The starting design is a 118-residue nanobody modelled against a Eucalyptus SKP1 component POZ domain-containing protein.

Target: MSSSRKIVLESSDKESFEVEVAVALECQTIKHMIEDDCAGDGIPLPNVSSKILSKIIEFCRKHVDADRERAGSASPAAADDELKAWDAEFIKVDQATLFDLILQII

Starting design: QVQLQESGGGLVQAGGSLRLSCAASGTTSSILYMGWYRQAPGKERELVAGILSDGGTRYADSVKSRFTISRDNAKNTVYLQMNSLKPEDTAVYYCAAIDRRRILQPYWGQGTQVTVSS

Predicted complex (target, then binder):
């Protein structure tokens, strides 16, 4: 089933996360690793803690789902407004965590 | 989309000061983060300073007491005030921005050269 293709990401503290390939491709860093040489053993992320990786995955999954809903929606503007509200709530974390999230993406 | 334009680079003697500017244009209302990065020849790009839309800041240890990042939200512009410059600060300085709607796809400027002579 092509829509259920999955890969495994391994955090710096050795937690494994199984995610759909479409979700992983939302992160530019992970996308490059998949495109360069995706091994069947999974992709180690030695600089990304499990705390931050789980938040990256949550964000990517939400945006993949929202893009799919927008593509089939008669009201794309309403879908965009809902995602903006979700994003605003998602970033209500302590400042240090938000910086860690941002700086590990760049 | 977002376009970033850096300015303010140049040649300066050690101990001097420069102020870099990064103006964002385009779809800028959802920018969450802007930051300055630098890359010296033969080295990897590194964080210099970053600022969140709510005003929170973070600095690399090597620049912490000497550089100040600030943001003018009305102009969608970020500044890097660089004081007490050292030859080790010589690098191309890049501006980056993150849109909260696409936090995994940062925007980058073209870079501005800063050269600090001894």
């Amino acid at each position: 089933m092509s829509s259920s293709r999955k890969i495994v990401l391994e955090s710096s503290d050795k937690e494994s996360f199984e995610v759909e390939v479409a979700v992983a491709l939302e992160c530019q860093t992970i996308k490059h690793m998949i495109e360069d040489d995706c091994a069947g053993d999974g992709i180690p992320l030695p600089n990304v803690s499990s705390k931050i990786l789980s938040k990256i995955i949550e964000f990517c999954r939400k945006h993949v789902d929202a893009d799919r809903e927008r593509a089939g929606s008669a009201s794309p503007a309403a879908a965009d407004d809902e995602l903006k509200a979700w994003d605003a709530e998602f970033i209500k974390v302590d400042q240090a965590t938000l910086f860690d999230l941002i700086l590990q993406i760049i | 989309q977002v376009q970033l334009q850096e300015s303010g680079g140049g040649l300066v003697q050690a101990g001097g000061s420069l102020r870099l500017s990064c103006a964002a244009s385009g779809t800028t209302s959802s920018i969450l983060y802007m930051g300055w990065y630098r890359q010296a020849p033969g080295k990897e790009r590194e964080l210099v300073a970053g600022i969140l839309s709510d005003g929170g800041t973070r600095y690399a240890d090597s620049v912490k007491s000497r550089f100040t990042i600030s943001r003018d939200n009305a102009k969608n512009t970020v500044y890097l005030q660089m004081n007490s410059l050292k030859p080790e600060d010589t690098a191309v300085y890049y501006c980056a921005a993150i849109d909260r709607r696409r936090i995994l796809q940062p925007y980058w400027g073209q870079g501005t050269q800063v050269t600090v002579s001894s």

The binder sits on a mostly helical, hydrophobic surface. Its CDR1 and CDR2 loops cover target Leu98, Phe99 and Ile102, CDR3 reaches toward target Ile56 and Phe59, and framework residues meet target Leu103 and Ile106. Numbering is sequential along each chain, with no antibody scheme applied.

All structures and outcomes here are computed, and none has been confirmed by experiment. Each variant is compared with its parent, the best design so far.

## Leu32→Arg

Binder Leu32, in CDR1, rests against target Ile91, Leu98 and Ile102. With Leu32→Arg, the variant is a weaker predicted binder than the parent. It cannot be placed reliably, probably because a charged group is costly to bury among aliphatic side chains.

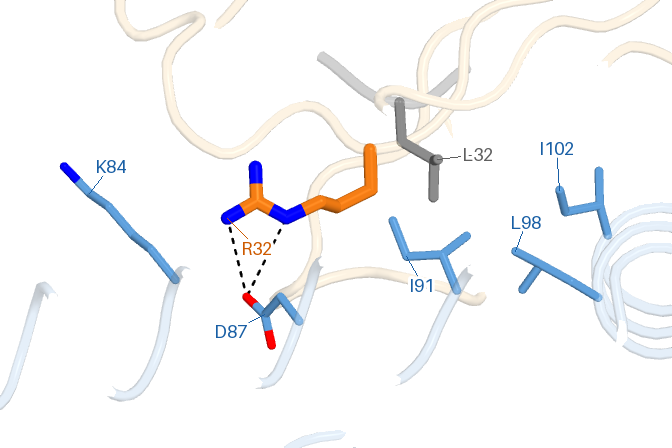
Leu32→Arg near target Ile91, Leu98 and Ile102, with the old side chain gray, the new one orange and target residues blue. Only one of the repeated predictions is pictured each time, with dashes for its possible hydrogen bonds; the text follows the consensus of the predictions, so the two can differ.

## Tyr33→Trp and Ile98→Tyr

Binder Tyr33 and Ile98 both contact target Ile102 and Ile106, and Tyr33 also meets target Phe99. With both enlarged, the variant is predicted to bind far less strongly than the parent. Its position is uncertain. Crowding is plausible, but neither mutation can be singled out.

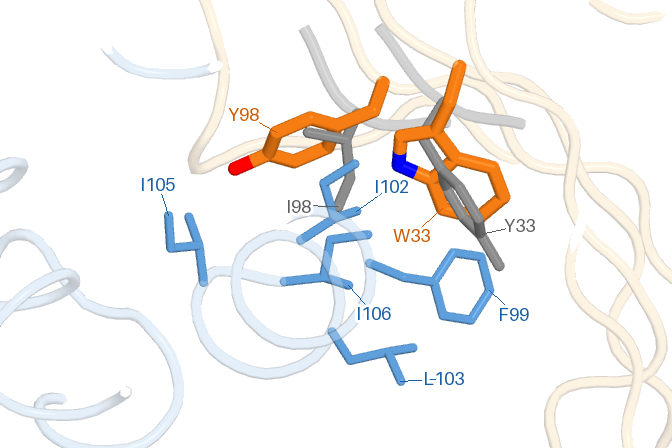
Tyr33→Trp and Ile98→Tyr near target Phe99, Ile102 and Ile106.

## Tyr33→Asp and Leu104→Glu

Binder Tyr33 is changed again, now with Leu104, which lies among target Glu26, Cys27, Ile56, Cys60 and Ile105. Prediction places this doubly acidic variant far below the parent. No dependable arrangement emerges. Both carboxylates would face largely nonpolar surroundings, so either could be responsible.

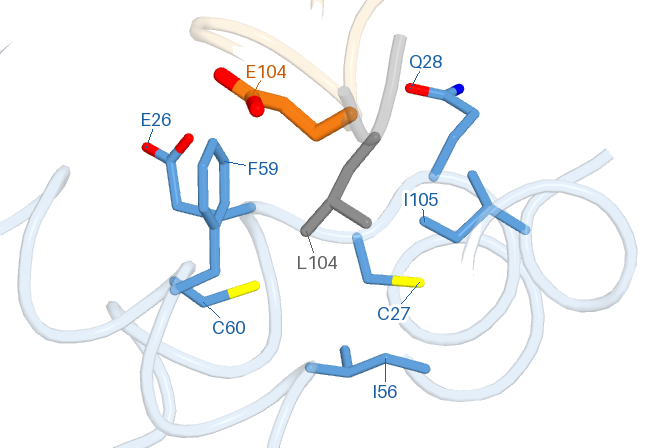
Leu104→Glu near target Glu26, Ile56 and Ile105, with the variant laid onto the parent's pose.

## Ile98→Phe and Pro106→Asn

Both binder residues lean on target Ile106, and Ile98 also touches target Ile102. Benchmarked against the parent, the variant ranks about equally for predicted binding, and the parent stays. Phe98 keeps both partners, while Asn106 only grazes target Ile106. An aromatic ring evidently can fit at binder position 98.

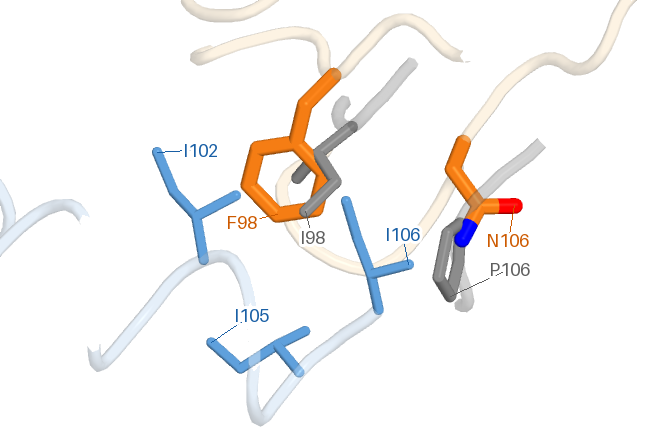
Ile98→Phe and Pro106→Asn near target Ile102 and Ile106.

## Arg58→Tyr and Ile98→Asn

Binder Arg58 lies against target Phe99 and forms a salt bridge with target Asp100, while binder Ile98 covers target Ile102 and Ile106. Carrying both mutations, the modelled complex appears less stable than the parent's. The binder's placement is unreliable. Tyrosine cannot make the salt bridge and asparagine offers less nonpolar surface, but these effects are not separated.

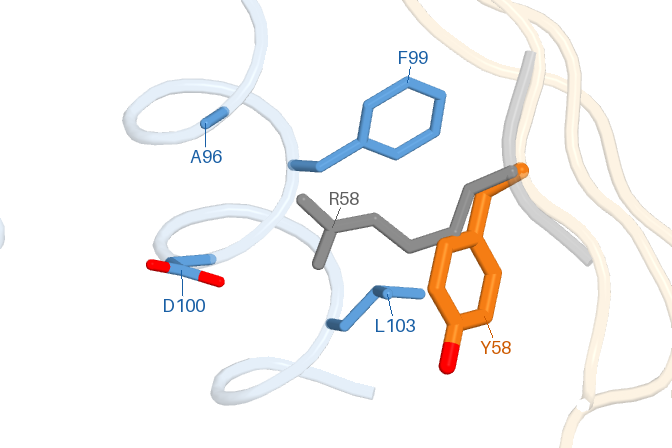
Arg58→Tyr near target Phe99 and Asp100, with the variant laid onto the parent's pose.

## Arg101→Phe

Binder Arg101, in CDR3, pairs with target Asp80 but also sits close to the positive charges of target Arg70 and Lys84. The Arg101→Phe variant is a far stronger predicted binder and becomes the parent.

The ring lies against target Lys84, probably trading repulsion for packing, since much of a lysine side chain is hydrocarbon. Binder Asp54 gains a hydrogen bond to target Gln95, and binder Arg58 reaches target Leu103. Binder Ile103 exchanges target Ile105 for Phe90, while binder Tyr33 leaves target Ile106.

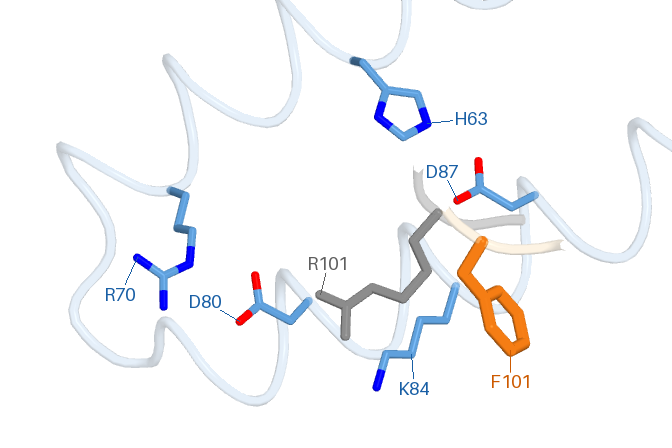
Arg101→Phe near target Arg70, Asp80 and Lys84.

## Leu52→Phe

Binder Leu52, in CDR2, nestles against target Gln95, Leu98 and Phe99. With Leu52→Phe, predicted binding is far weaker than the parent's. The binder shifts, leaving Phe52 on target Phe99 and Ile102. Binder Leu32 loses target Ile102, and binder Tyr33 loses target Phe99 and Leu103. The ring seems to fit only by displacing its neighbors.

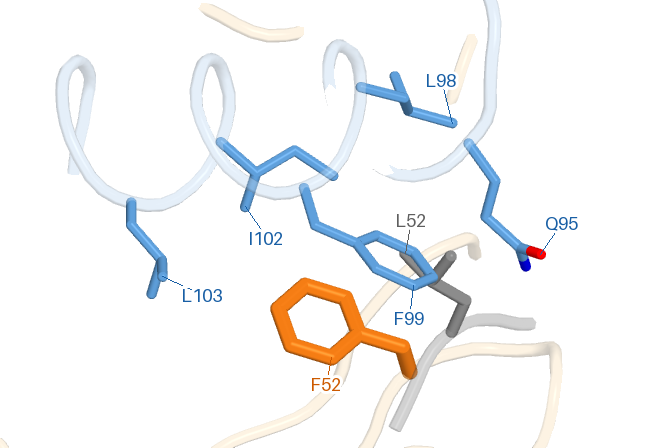
Leu52→Phe near target Gln95, Leu98, Phe99 and Ile102.

## Phe101→Leu

The ring of binder Phe101 rests on target Lys84. Changing it to leucine puts the variant far below the parent in predicted binding. Leu101 touches target Asp87 instead, binder Tyr33 loses target Leu103, and binder Ile103 loses target Phe90. Being uncharged and hydrophobic is apparently not enough here, and the ring's shape may matter.

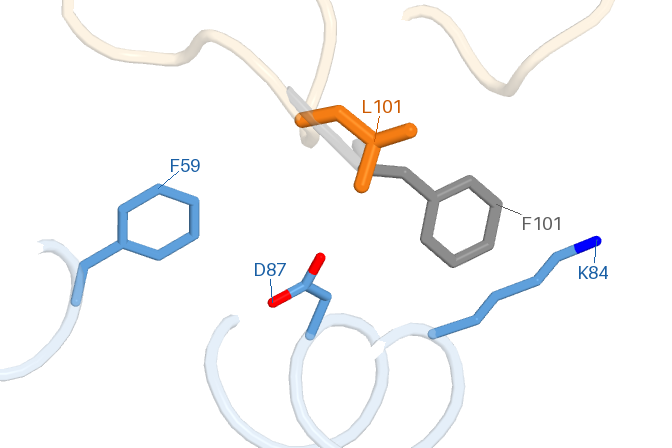
Phe101→Leu near target Lys84 and Asp87.

## Ile98→Asn and Arg100→Lys

In the parent, binder Ile98 contacts target Ile106 and binder Arg100 contacts target Ile91. The double variant ranks higher for predicted binding and becomes the parent.

Lys100 stays on target Ile91, while Asn98 only brushes target Ile102. Binder Ile103 gains target Ile102, and binder Leu104 gains target Ile56. However, binder Leu32 loses target Ile91 and Ile102, and the hydrogen bond from binder Asp54 disappears. These exchanges do not clearly explain the gain, and neither mutation can take the credit. Ile98→Asn also appeared in a losing pair, so its company or its parent may matter.

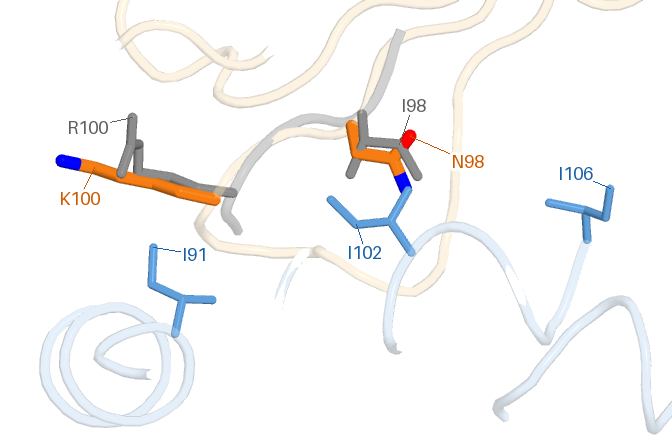
Arg100→Lys and Ile98→Asn near target Ile91, Ile102 and Ile106.

## Phe101→Tyr

Binder Phe101 now spans target Lys84 and Asp87. With tyrosine there, the modelled complex appears about as stable as the parent's, and phenylalanine is retained. Tyr101 keeps both partners, suggesting that the ring does the work and the hydroxyl adds little.

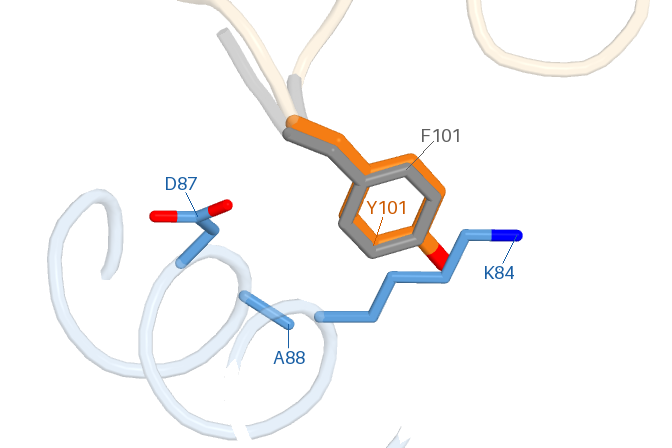
Phe101→Tyr near target Lys84, Asp87 and Ala88.

## Phe101→Val

The same binder ring, against target Lys84 and Asp87, is replaced by a small branched side chain. This variant is a weaker predicted binder than the parent. Val101 touches both residues, so the identity of its partners does not explain the drop. Together with the leucine and tyrosine variants, it suggests a preference for a broad aromatic face.

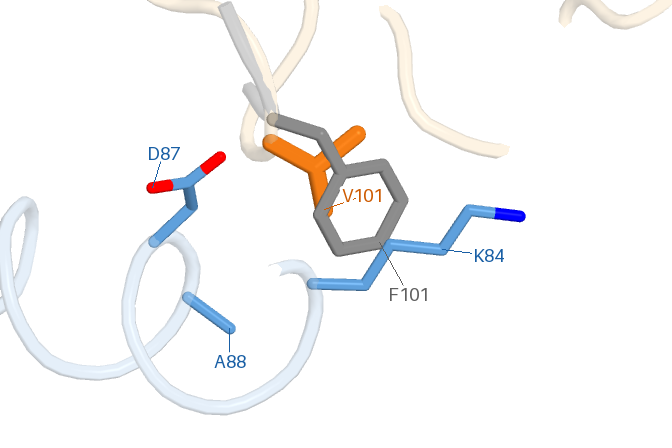
Phe101→Val near target Lys84, Asp87 and Ala88.

## Leu52→Gly and Gln105→Ile

Binder Leu52 contacts target Gln95, Leu98 and Phe99, and binder Gln105 hydrogen-bonds to the backbone of target Glu26. The double variant is expected to bind far less strongly than the parent. Its placement is doubtful. Glycine removes the packing side chain and isoleucine has no side-chain donor, so either loss could contribute.

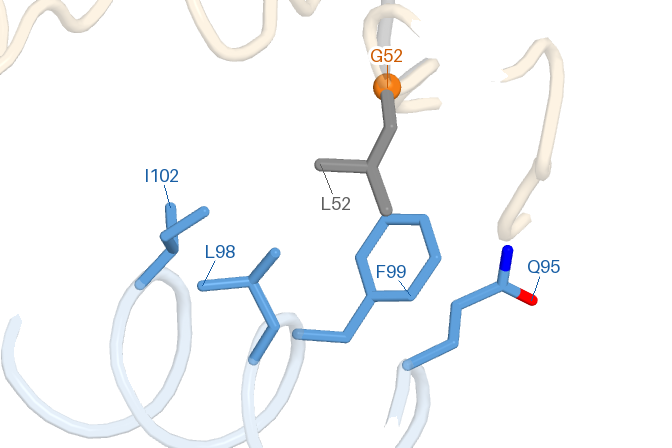
Leu52→Gly near target Gln95, Leu98 and Phe99, with the variant laid onto the parent's pose.

## Gly56→Trp

Binder Gly56, in CDR2, just skims target Gln95 and Phe99. Prediction puts Gly56→Trp roughly level with the parent, which is kept. Trp56 settles against both residues, and binder Asp54 regains its hydrogen bond to target Gln95. There is room here, but added contact need not improve predicted binding.

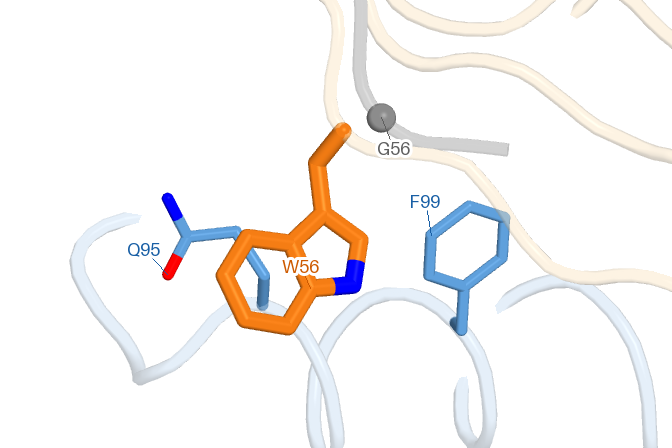
Gly56→Trp near target Gln95 and Phe99.

## Leu104→Phe

Binder Leu104 now sits among target Ile56, Phe59 and Leu101. The Leu104→Phe variant ranks higher for predicted binding and becomes the parent.

Phe104 keeps those partners, adds target Cys27, Phe90 and Ile105, and makes a backbone-to-backbone hydrogen bond with target Gln28. The ring probably fills this hydrophobic pocket more completely. Binder Leu32 recovers target Ile91 and Ile102 as binder Ile103 gives them up, and binder Gln105 settles against target Glu26.

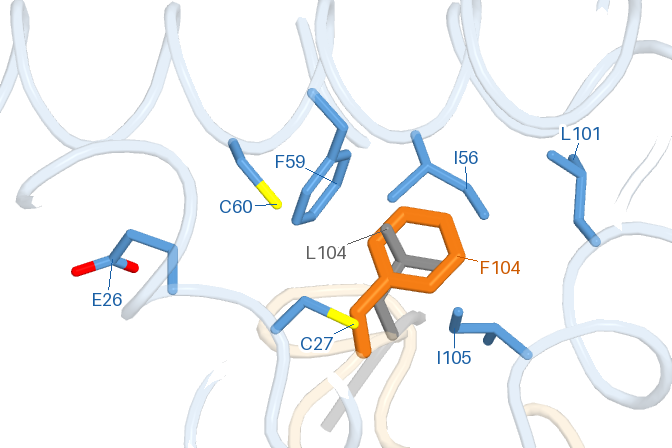
Leu104→Phe near target Cys27, Ile56, Phe59, Leu101 and Ile105.

## Arg102→Tyr and Gln105→Arg

Binder Arg102 makes only glancing contact with target Phe59, while binder Gln105 lies against target Glu26 and hydrogen-bonds to its side chain and backbone. Carrying both mutations, the modelled complex appears about as stable as the parent's, and the parent stays. Tyr102 remains marginal. Arg105 keeps the bond to the backbone and forms a salt bridge with target Glu26, perhaps just replacing one polar interaction with another.

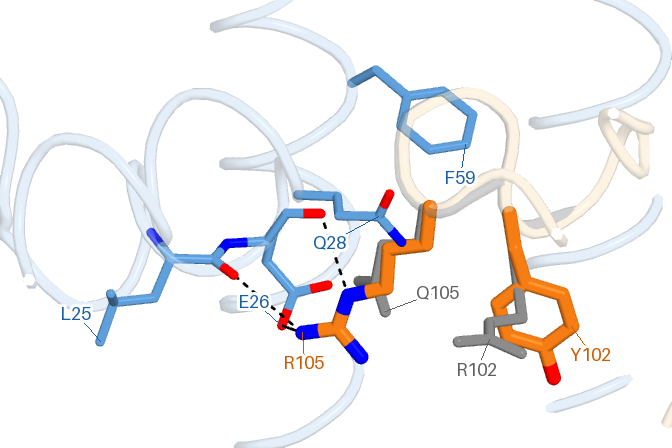
Gln105→Arg and Arg102→Tyr near target Glu26 and Phe59.

## Gly56→Arg

Binder Gly56, lightly touching target Gln95 and Phe99, now becomes arginine. The variant is a far weaker predicted binder than the parent and cannot be positioned with confidence. Since tryptophan is tolerated, size alone is an unlikely cause. The charge may be unwelcome, though no contacts establish this.

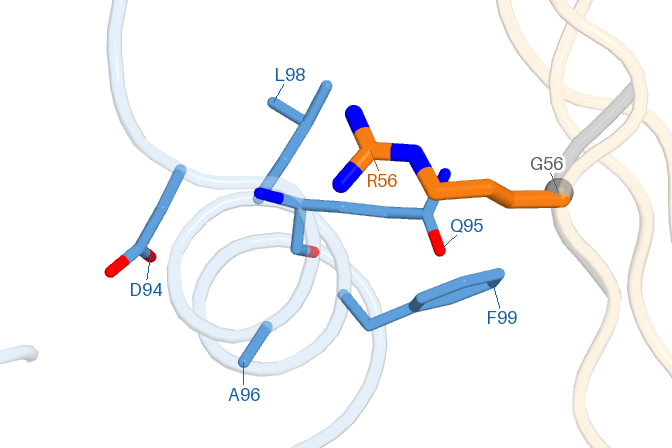
Gly56→Arg near target Gln95 and Phe99, with the variant laid onto the parent's pose.

## What this target wants

The best design carries Ile98→Asn, Arg100→Lys, Arg101→Phe and Leu104→Phe. Its interface is predicted with confidence, and its computed binding is far better than the starting design's.

Final design: QVQLQESGGGLVQAGGSLRLSCAASGTTSSILYMGWYRQAPGKERELVAGILSDGGTRYADSVKSRFTISRDNAKNTVYLQMNSLKPEDTAVYYCAANDKFRIFQPYWGQGTQVTVSS

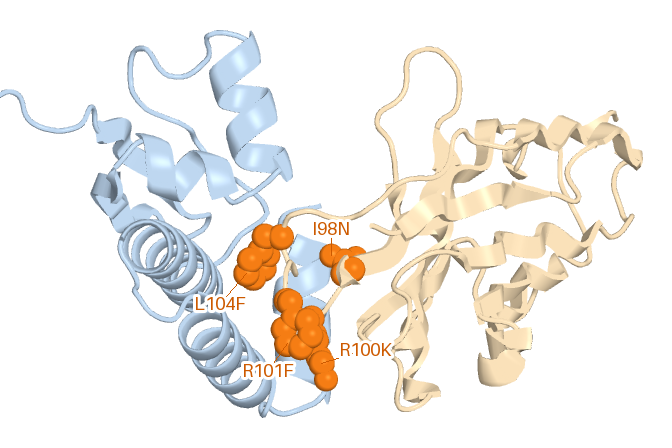
The whole final complex, with the target pale blue, the binder pale orange and side chains that differ from the start as orange spheres.

The predictions favor two aromatic anchors in the binder's CDR3: phenylalanine or tyrosine at 101 against target Lys84 and Asp87, and phenylalanine at 104 in the pocket lined by target Ile56, Phe59 and Phe90. Beside them, binder Ile103 adds nonpolar contact, and position 105 suits a donor to target Glu26, such as glutamine or arginine.

They also favor keeping binder Leu32, Tyr33 and Leu52 over the hydrophobic stretch around target Leu98, Phe99 and Ile102, with framework Tyr37, Leu47 and Trp108 covering target Leu103 and Ile106. Binder Asn98 and Lys100 are supported only as a pair.

On the binder, the predictions argue against arginine at 32, 56 or 101, leucine or valine at 101, and phenylalanine at 52. Acids at 33 and 104, tested only together, also look best avoided.